A protein surface that mixes nonpolar side chains with hydroxyls, carboxylates and exposed backbone sets a binder two tasks at once. It must cover the nonpolar groups, and it must replace the hydrogen bonds that polar groups lose when water is displaced. A patch of helices and loops on bacterial N-(5'-phosphoribosyl)anthranilate isomerase, an enzyme of tryptophan biosynthesis, posed this problem for a nanobody. All structures and binding outcomes described here were computed, not measured.

The target sequence was: MWVKICGLTNLHDAQTALQAGADALGFLFVGSSPRYLPHHSPHWQEWLTEIRNQRRRRAEPPQLALVMSALEELPTAWYLFDAIQWVVPEGASTGDADALRELTKLPLWIALRLPPTLSVDDALEVMRSWTPYAERFVIDTYHPNQLGGTGVVQDWRRAAQICMHAPKRVVLAGGLTPENVAAAVRTVRPAGVDVSSGVEAQVGRKDPAKVQAFIQRAKMAAEGGFG

The starting nanobody was: QVQLVESGGGLVQAGGSLRLSCAASGFSLSNLSMNWFRRAPGKEREFVAAIFRSGDGTFYTDSVQGRFTISRDHAKNTVSLQMNSLRPEDTAVYYCAADRVKNGKLTNYWGQGTRVTVSA

Co-folded model of the target and the binder:
């Protein structure tokens, strides 16, 4: 199971995720985010270079993802990253994604927030329109107004159908925690999982034990194969 | 007033050398990473070289590795790009650039560019 730890705001947390065996590390350049990296770490270029050096000691080094939702959020140091996670703005055309791909030559991970009222077929149609730009998809099905675990299970059944029929590999995001990731992996059977707040001690600061548990439980659930 | 200004471009024969300079005014380069980019005719900007604030960290695109050297002069508040063994495909407008965080927000600074032409 491919596991991404997102919303990393400092060197220590990035090292924690690297050492715990994450397959990707995510860094937010979304200016409205409480995990906006330039706000938390003005000297992020220097220590991100240290992460790039440290990752080489692993047999399978993690990818570094630049997470952004507007062209003006692109740092001049984009060359430090391996991919752009493009968080598709509401009503956006594909023109900005095309410009990013040409400017940076980086693969794009197309991130889509899927509202609970969107059918599987409509979700797949949205994904098809983005397929020419996507190395992979990241889907976020989290809905903060959900009532208990029943709403989460219904969303995962929809996500499982999307993953089954998607034109590219799908990473599941939204509302994942060390306590639920094994069930999410078994139910949804995604190509990967992505977590941010679910492994934090507080907003913008990771909990090392939660990070380790999340990665271990996601990978173990996938090793159990399918039901 | 914050500015980056490139200089040192010109016309040079293939195999020759040029030294580009990037001067900053209104802020210090001592605690910033600095980048060089280039734009060839009809193409998008591409990364060329970077120097990190530590002074030990440099990074180069593959096509210039071993031919170009980026360096910093803290006293003059400048960054330079020494370009050796120049090729016609190095013909471009060269830009220096930096990201600076002020009041918790990232701001990009770009110079206006200096033209380098490498004749066959």
């Amino acid at each position: 199971m491919w596991v991404k730890i997102c919303g990393l705001t400092n060197l220590h947390d990035a090292q924690t995720a690297l050492q715990a065996g994450a397959d990707a590390l995510g860094f937010l350049f979304v200016g409205s985010s409480p995990r906006y990296l330039p706000h938390h770490s003005p000297h992020w270029q220097e220590w991100l270079t240290e992460i790039r050096n440290q990752r080489r000691r692993r047999a399978e080094p993690p990818q570094l993802a630049l997470v952004m939702s507007a062209l003006e959020e692109l740092p001049t140091a984009w060359y430090l990253f391996d991919a752009i996670q493009w968080v598709v703005p509401e009503g956006a055309s594909t023109g900005d994604a095309d410009a990013l791909r040409e400017l940076t030559k980086l693969p794009l991970w197309i991130a889509l927030r899927l509202p609970p009222t969107l059918s599987v077929d409509d979700a797949l149609e949205v994904m098809r329109s983005w397929t020419p730009y996507a190395e992979r998809f990241v889907i976020d099905t989290y809905h903060p107004n959900q009532l208990g675990g029943t709403g989460v299970v219904q969303d995962w059944r929809r996500a499982a159908q999307i993953c089954m029929h998607a034109p590219k590999r799908v990473v599941l995001a939204g509302g994942l925690t060390p306590e639920n990731v094994a069930a999410a992996v078994r139910t949804v059977r995604p190509a990967g999982v992505d977590v941010s707040s679910g492994v934090e001690a507080q907003v913008g600061r990771k909990d090392p034990a939660k990070v380790q548990a999340f990665i271990q439980r996601a990978k173990m659930a996938a090793e159990g194969g399918f039901g | 007033q914050v500015q980056l200004v490139e200089s040192g471009g010109g016309l040079v024969q293939a195999g020759g050398s040029l030294r580009l300079s990037c001067a900053a005014s209104g802020f210090s380069l001592s605690n910033l990473s600095m980048n060089w980019f280039r734009r060839a005719p009809g193409k998008e900007r591409e990364f060329v070289a970077a120097i990190f604030r530590s002074g030990d960290g440099t990074f180069y695109t593959d096509s210039v590795q071993g031919r170009f050297t980026i360096s910093r002069d803290h006293a003059k508040n400048t960054v330079s790009l020494q370009m050796n063994s120049l090729r016609p495909e190095d013909t471009a407008v060269y830009y220096c650039a930096a990201d600076r965080v002020k009041n918790g927000k990232l701001t990009n600074y770009w110079g206006q560019g200096t033209r380098v032409t490498v004749s066959a």

Residues are numbered sequentially along each chain, not by an antibody scheme. In the starting model, the binder met the target with all three complementarity-determining regions (CDRs) and part of its framework. Each round compared a variant with the reference, the best design up to that point.

The first round made the substitution Asp99Thr in CDR3. The aspartate lay against target Pro75 and Thr76 and hydrogen-bonded to both the backbone and the side chain of Thr76. Predicted binding was far weaker, and the variant could not be placed on the target with confidence. A short, neutral threonine probably could not reproduce the carboxylate's bonds.

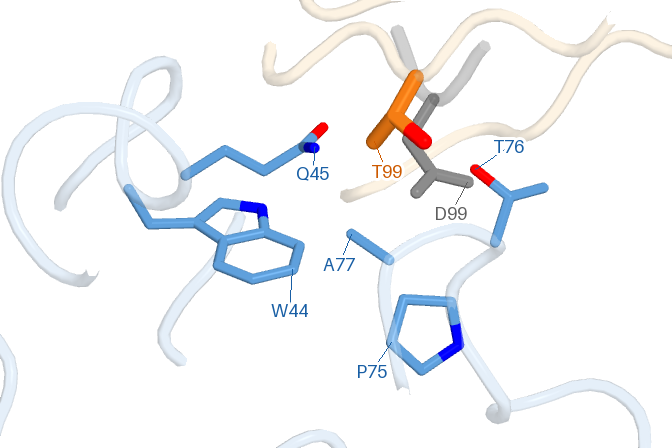
Asp99Thr, laid onto the reference pose near target Pro75 and Thr76, with the old side chain gray, the new one orange and target residues blue. Here and below, any dashes link polar atoms that lie close in one sampled model; only those that persist from model to model count as bonds in the text.

Asp99Met replaced the same partner of target Thr76 with a longer, flexible side chain. Predicted affinity fell sharply, again without a reliable pose. Methionine offered reach but little capacity for hydrogen bonding, which suggested that the position depended on polar chemistry.

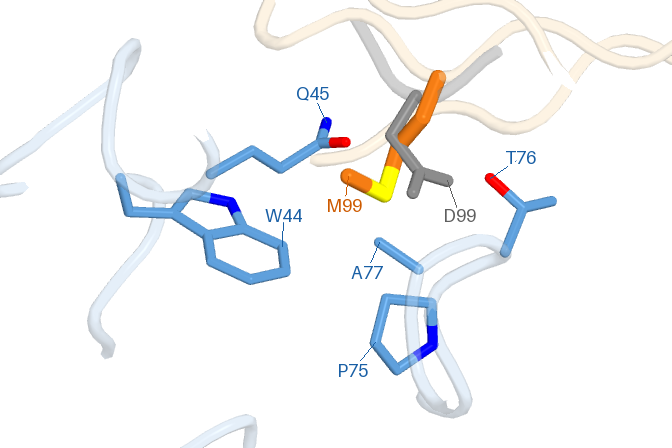
Asp99Met beside target Pro75, Thr76 and Ala77.

Next came Ala98Val, at a CDR3 residue that only grazed target Thr76. Predicted binding was essentially unchanged. Valine made the same marginal contact, so its added methyl groups apparently found nothing more to cover, and alanine stayed.

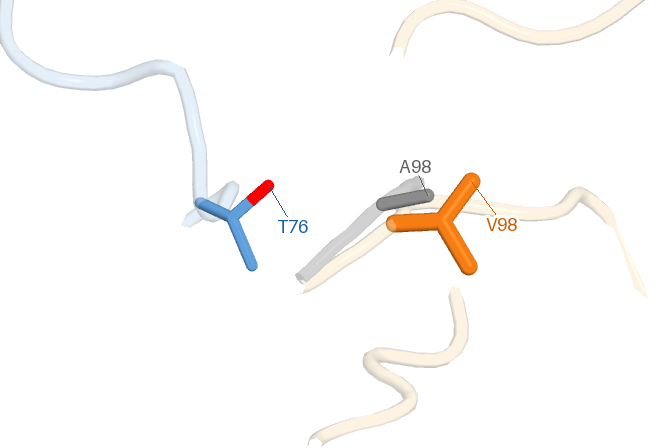
Ala98Val near target Thr76.

In CDR2, Arg53Trp exchanged a side chain that rested on target His43. Predicted affinity stayed about level. Tryptophan kept that contact and hydrogen-bonded to target Glu46, while binder Leu106 reached target Phe29. The added contacts brought no evident benefit, and the substitution was set aside.

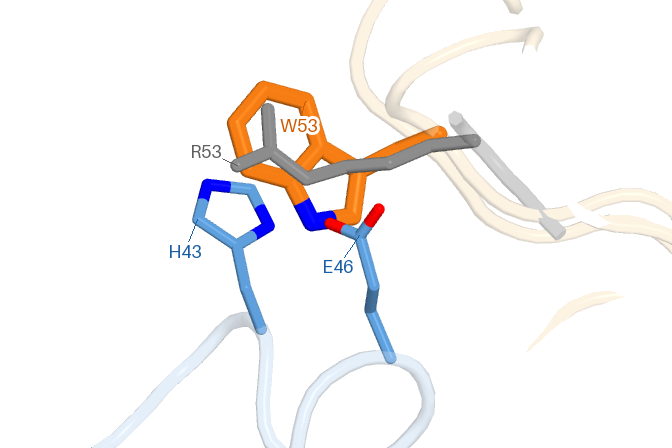
Arg53Trp with target His43 and Glu46.

The neighboring binder residue, which brushed target Glu46, was changed by Ser54Tyr. The variant was computed to bind about as well as the reference. Tyrosine leaned on target His43, and binder Leu106 again met target Phe29. These contacts may have been too peripheral to matter, and serine was retained.

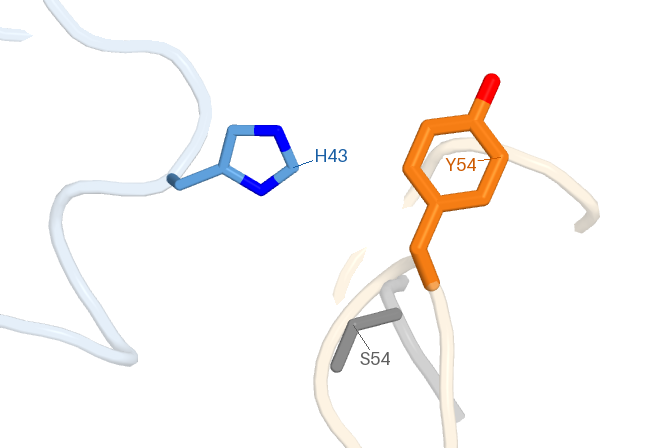
Ser54Tyr near target His43, with the earlier binder laid onto the new pose.

Val101Trp enlarged a CDR3 side chain that sat against target Pro38. Predicted binding was reduced, and no dependable pose emerged. One plausible reading was that the indole ring was too large for a space that accommodated valine.

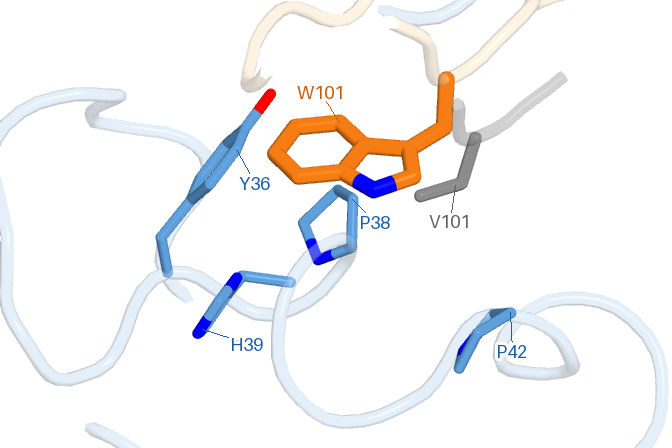
Val101Trp among target Tyr36, Pro38, His39 and Pro42.

In CDR1, Asn35Leu replaced an amide that hydrogen-bonded to target Thr76 and Tyr79. The substitution was computed to be strongly unfavorable, and the binder's placement became uncertain. Because leucine is close to asparagine in size, the loss of hydrogen bonding was the likeliest cause.

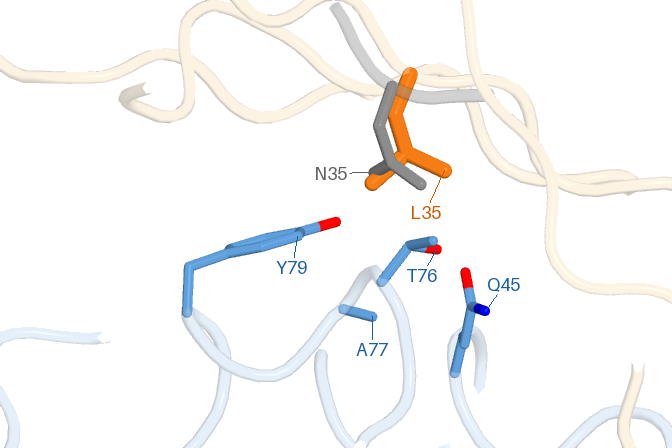
Asn35Leu beside target Thr76 and Tyr79.

Lys105Glu reversed the charge of a CDR3 residue at the fringe of target Tyr36. Predicted affinity hardly moved. Glutamate remained just as loosely engaged, implying that charge here mattered little. The starting design was still the reference.

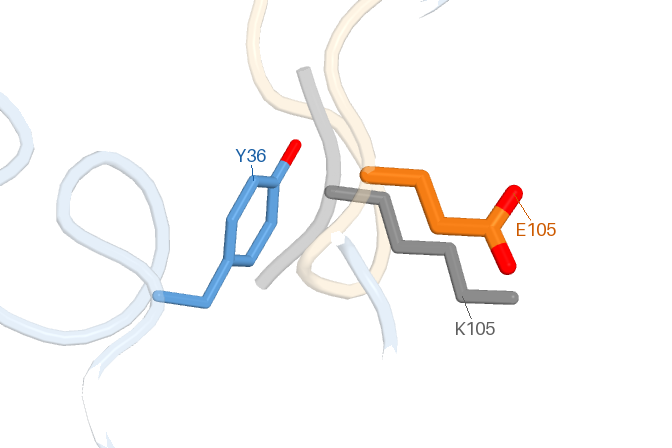
Lys105Glu near target Tyr36.

Ser54Pro returned to the CDR2 serine that lightly touched target Glu46. Predicted binding was about the same, and the substitution was not kept. Proline made no persistent contact with the target, so in this setting the serine seemed to contribute little.

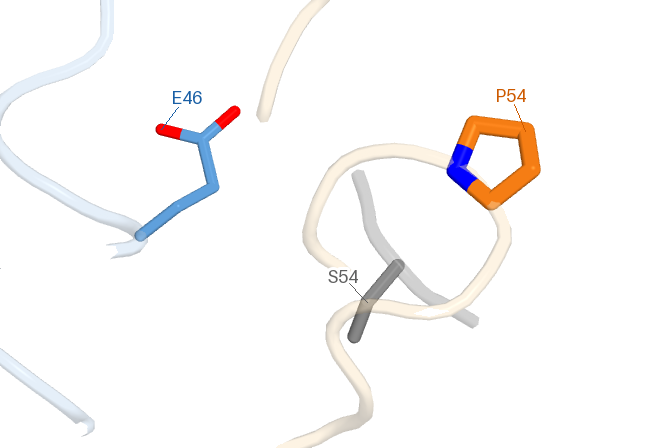
Ser54Pro near target Glu46.

The tenth round introduced Asn108Trp in CDR3, where asparagine lay against target Thr76. Predicted affinity rose, and the variant became the reference. Tryptophan covered target Leu74, Pro75, Thr76 and Trp78 and hydrogen-bonded to the Leu74 backbone. A larger, less polar side chain probably suited this mostly nonpolar stretch.

The rest of the interface adjusted as well. Binder Ser33 gained a hydrogen bond to target Gln45, and binder Phe59 reached target Arg52 and Leu80. Meanwhile, binder Ala97 and Trp110 lost contact with target Thr76, as did binder Asp99 with target Pro75.

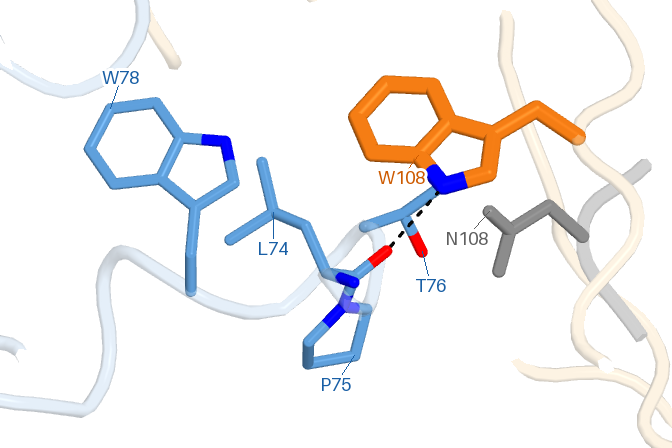
Asn108Trp with target Leu74, Pro75, Thr76 and Trp78.

Arg53Ser and Gly57Ile were then made together in CDR2. In the reference, the arginine lay along target Pro42 and His43 and hydrogen-bonded to the Pro42 backbone, whereas the glycine had no lasting contact. Predicted binding was improved, and both were carried forward. Ser53 hydrogen-bonded to target His43 and, through its backbone, to target Glu46, against which Ile57 also settled. The bond from binder Ser33 to target Gln45 was lost. A closer fit around Glu46 may explain the gain, but neither substitution could be credited alone.

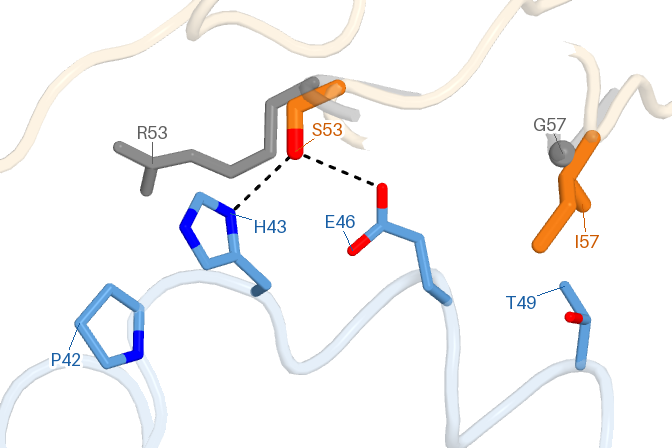
Arg53Ser and Gly57Ile with target Pro42, His43, Glu46 and Thr49.

Asn35Tyr revisited the CDR1 amide, which now pressed against target Tyr79 besides hydrogen-bonding to it and to Thr76. Predicted affinity was far lower, with no trustworthy pose. Tyrosine can form hydrogen bonds, but its hydroxyl lies at the far end of a bulky ring. Like leucine, it presumably failed to put a polar group where the amide had been.

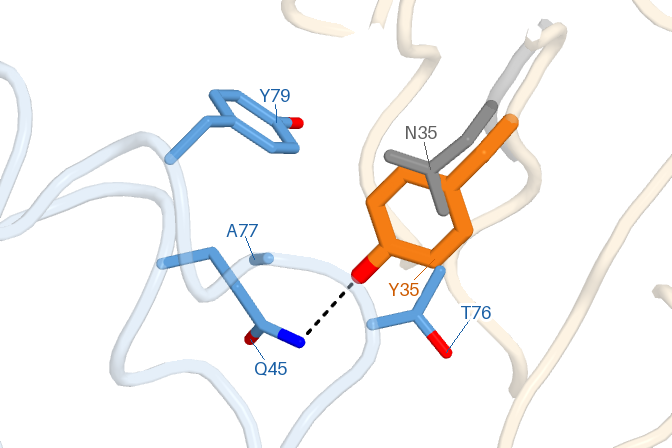
Asn35Tyr near target Gln45, Thr76 and Tyr79.

Another round paired Phe52Met in CDR2 with Ala98Gly in CDR3. The phenylalanine contacted target Gln45, Glu46 and Leu80, and the alanine skimmed target Thr76. Predicted binding was much weaker. Met52 kept Gln45 and Leu80 but not Glu46, and Gly98 remained marginal. Binder Asn35 no longer pressed against target Tyr79, and binder Ser53 lost its bond to target His43, although binder Ser33, Phe47 and Leu106 gained contacts. Loss of the aromatic ring, a backbone loosened by glycine, or both could have been responsible.

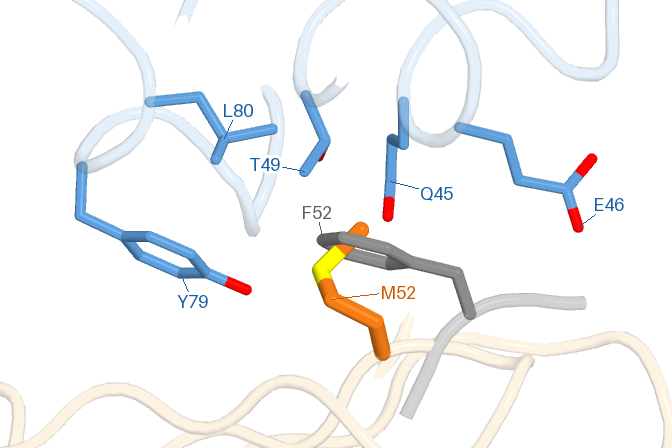
Phe52Met among target Gln45, Glu46, Thr49, Tyr79 and Leu80.

Gly104Asn added a side chain at a CDR3 position that scarcely reached target Tyr36. The substitution was computed to be favorable and entered the reference. Asparagine hydrogen-bonded to the backbone of target Gly31 and lay against both Gly31 and Tyr36. Binder Val101 also gained contact with Tyr36, and binder Leu106 with target Leu74. The amide probably anchored CDR3 to a target loop that glycine had left largely unengaged.

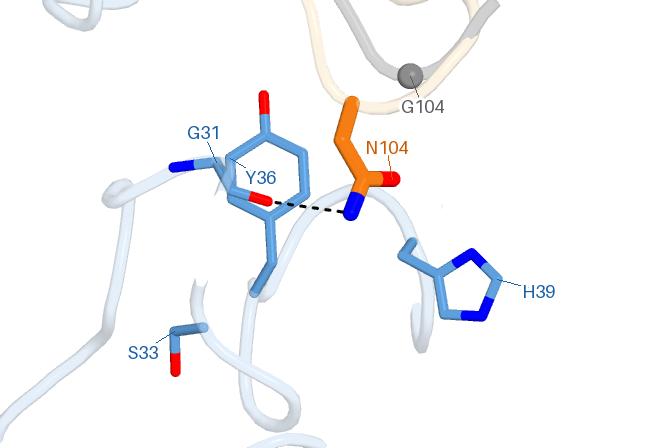
Gly104Asn with target Gly31, Ser33, Tyr36 and His39.

Trp108Met replaced the binder ring that covered target Leu74, Pro75 and Thr76 and bonded to the Leu74 backbone. Predicted binding was effectively unchanged, so tryptophan remained. Methionine touched Leu74 and Thr76 without the hydrogen bond, while binder Phe52 and Ser54 picked up target Thr49 and His43, respectively. Nonpolar coverage therefore seemed more important here than the indole's hydrogen bond.

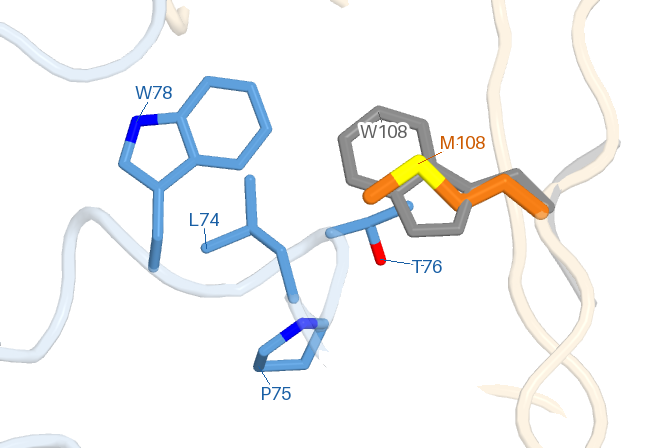
Trp108Met beside target Leu74, Pro75, Thr76 and Trp78.

Asn104Gln lengthened the binder side chain that engaged target Gly31 and Tyr36. There was no appreciable change in predicted affinity, and asparagine was kept. Glutamine preserved both contacts, including the backbone hydrogen bond, and also reached target His39. Either amide apparently served.

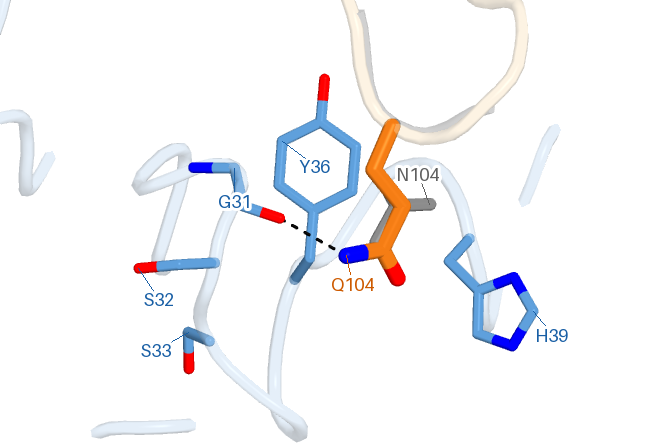
Asn104Gln near target Gly31, Tyr36 and His39.

Leu106Met altered a CDR3 residue resting on target Leu74 and Pro75. Predicted binding roughly matched that of the reference, which kept its leucine. Methionine held Pro75 and traded Leu74 for target Phe29, probably an even exchange of nonpolar contacts.

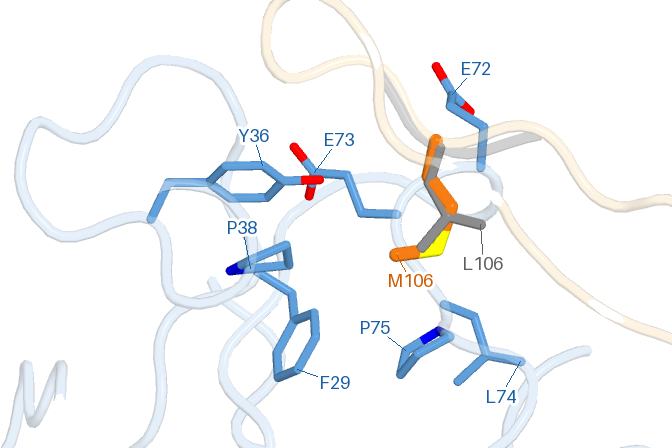
Leu106Met among target Phe29, Leu74 and Pro75.

The best design overall carried Arg53Ser, Gly57Ile, Gly104Asn and Asn108Trp. Its predicted binding was far stronger than that of the starting nanobody, and its interface was modelled with confidence.

Its sequence was: QVQLVESGGGLVQAGGSLRLSCAASGFSLSNLSMNWFRRAPGKEREFVAAIFSSGDITFYTDSVQGRFTISRDHAKNTVSLQMNSLRPEDTAVYYCAADRVKNNKLTWYWGQGTRVTVSA

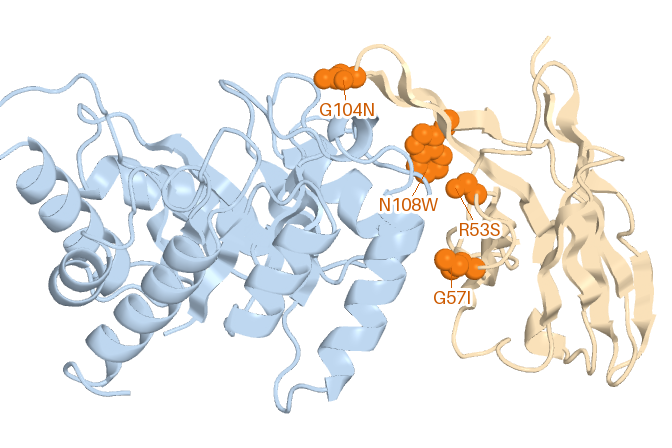
The whole final complex, with the target pale blue, the binder pale orange and the side chains that differ from the start as orange spheres.

Against this target, the predictions favored a precise polar center surrounded by nonpolar contacts. The center consisted of binder Asn35 and Asp99, both hydrogen-bonded to target Thr76, with Asn35 also bonded to target Tyr79. Around it, binder Phe37, Phe47, Phe52 and Phe59 together covered target Trp78, Tyr79 and Leu80. The target stretch from Leu74 to Thr76 suited tryptophan or methionine at binder position 108, with leucine or methionine at 106. Farther out, the predictions favored an amide at binder position 104 to meet the backbone of target Gly31, and the binder pair Ser53 and Ile57 beside target His43 and Glu46.

Binder positions 54 and 105 tolerated the substitutions tried but gained nothing from them. The changes to avoid, by these predictions, were replacing binder Asn35 or Asp99, putting a residue as large as tryptophan at 101, and removing the ring at 52 together with the methyl group at 98.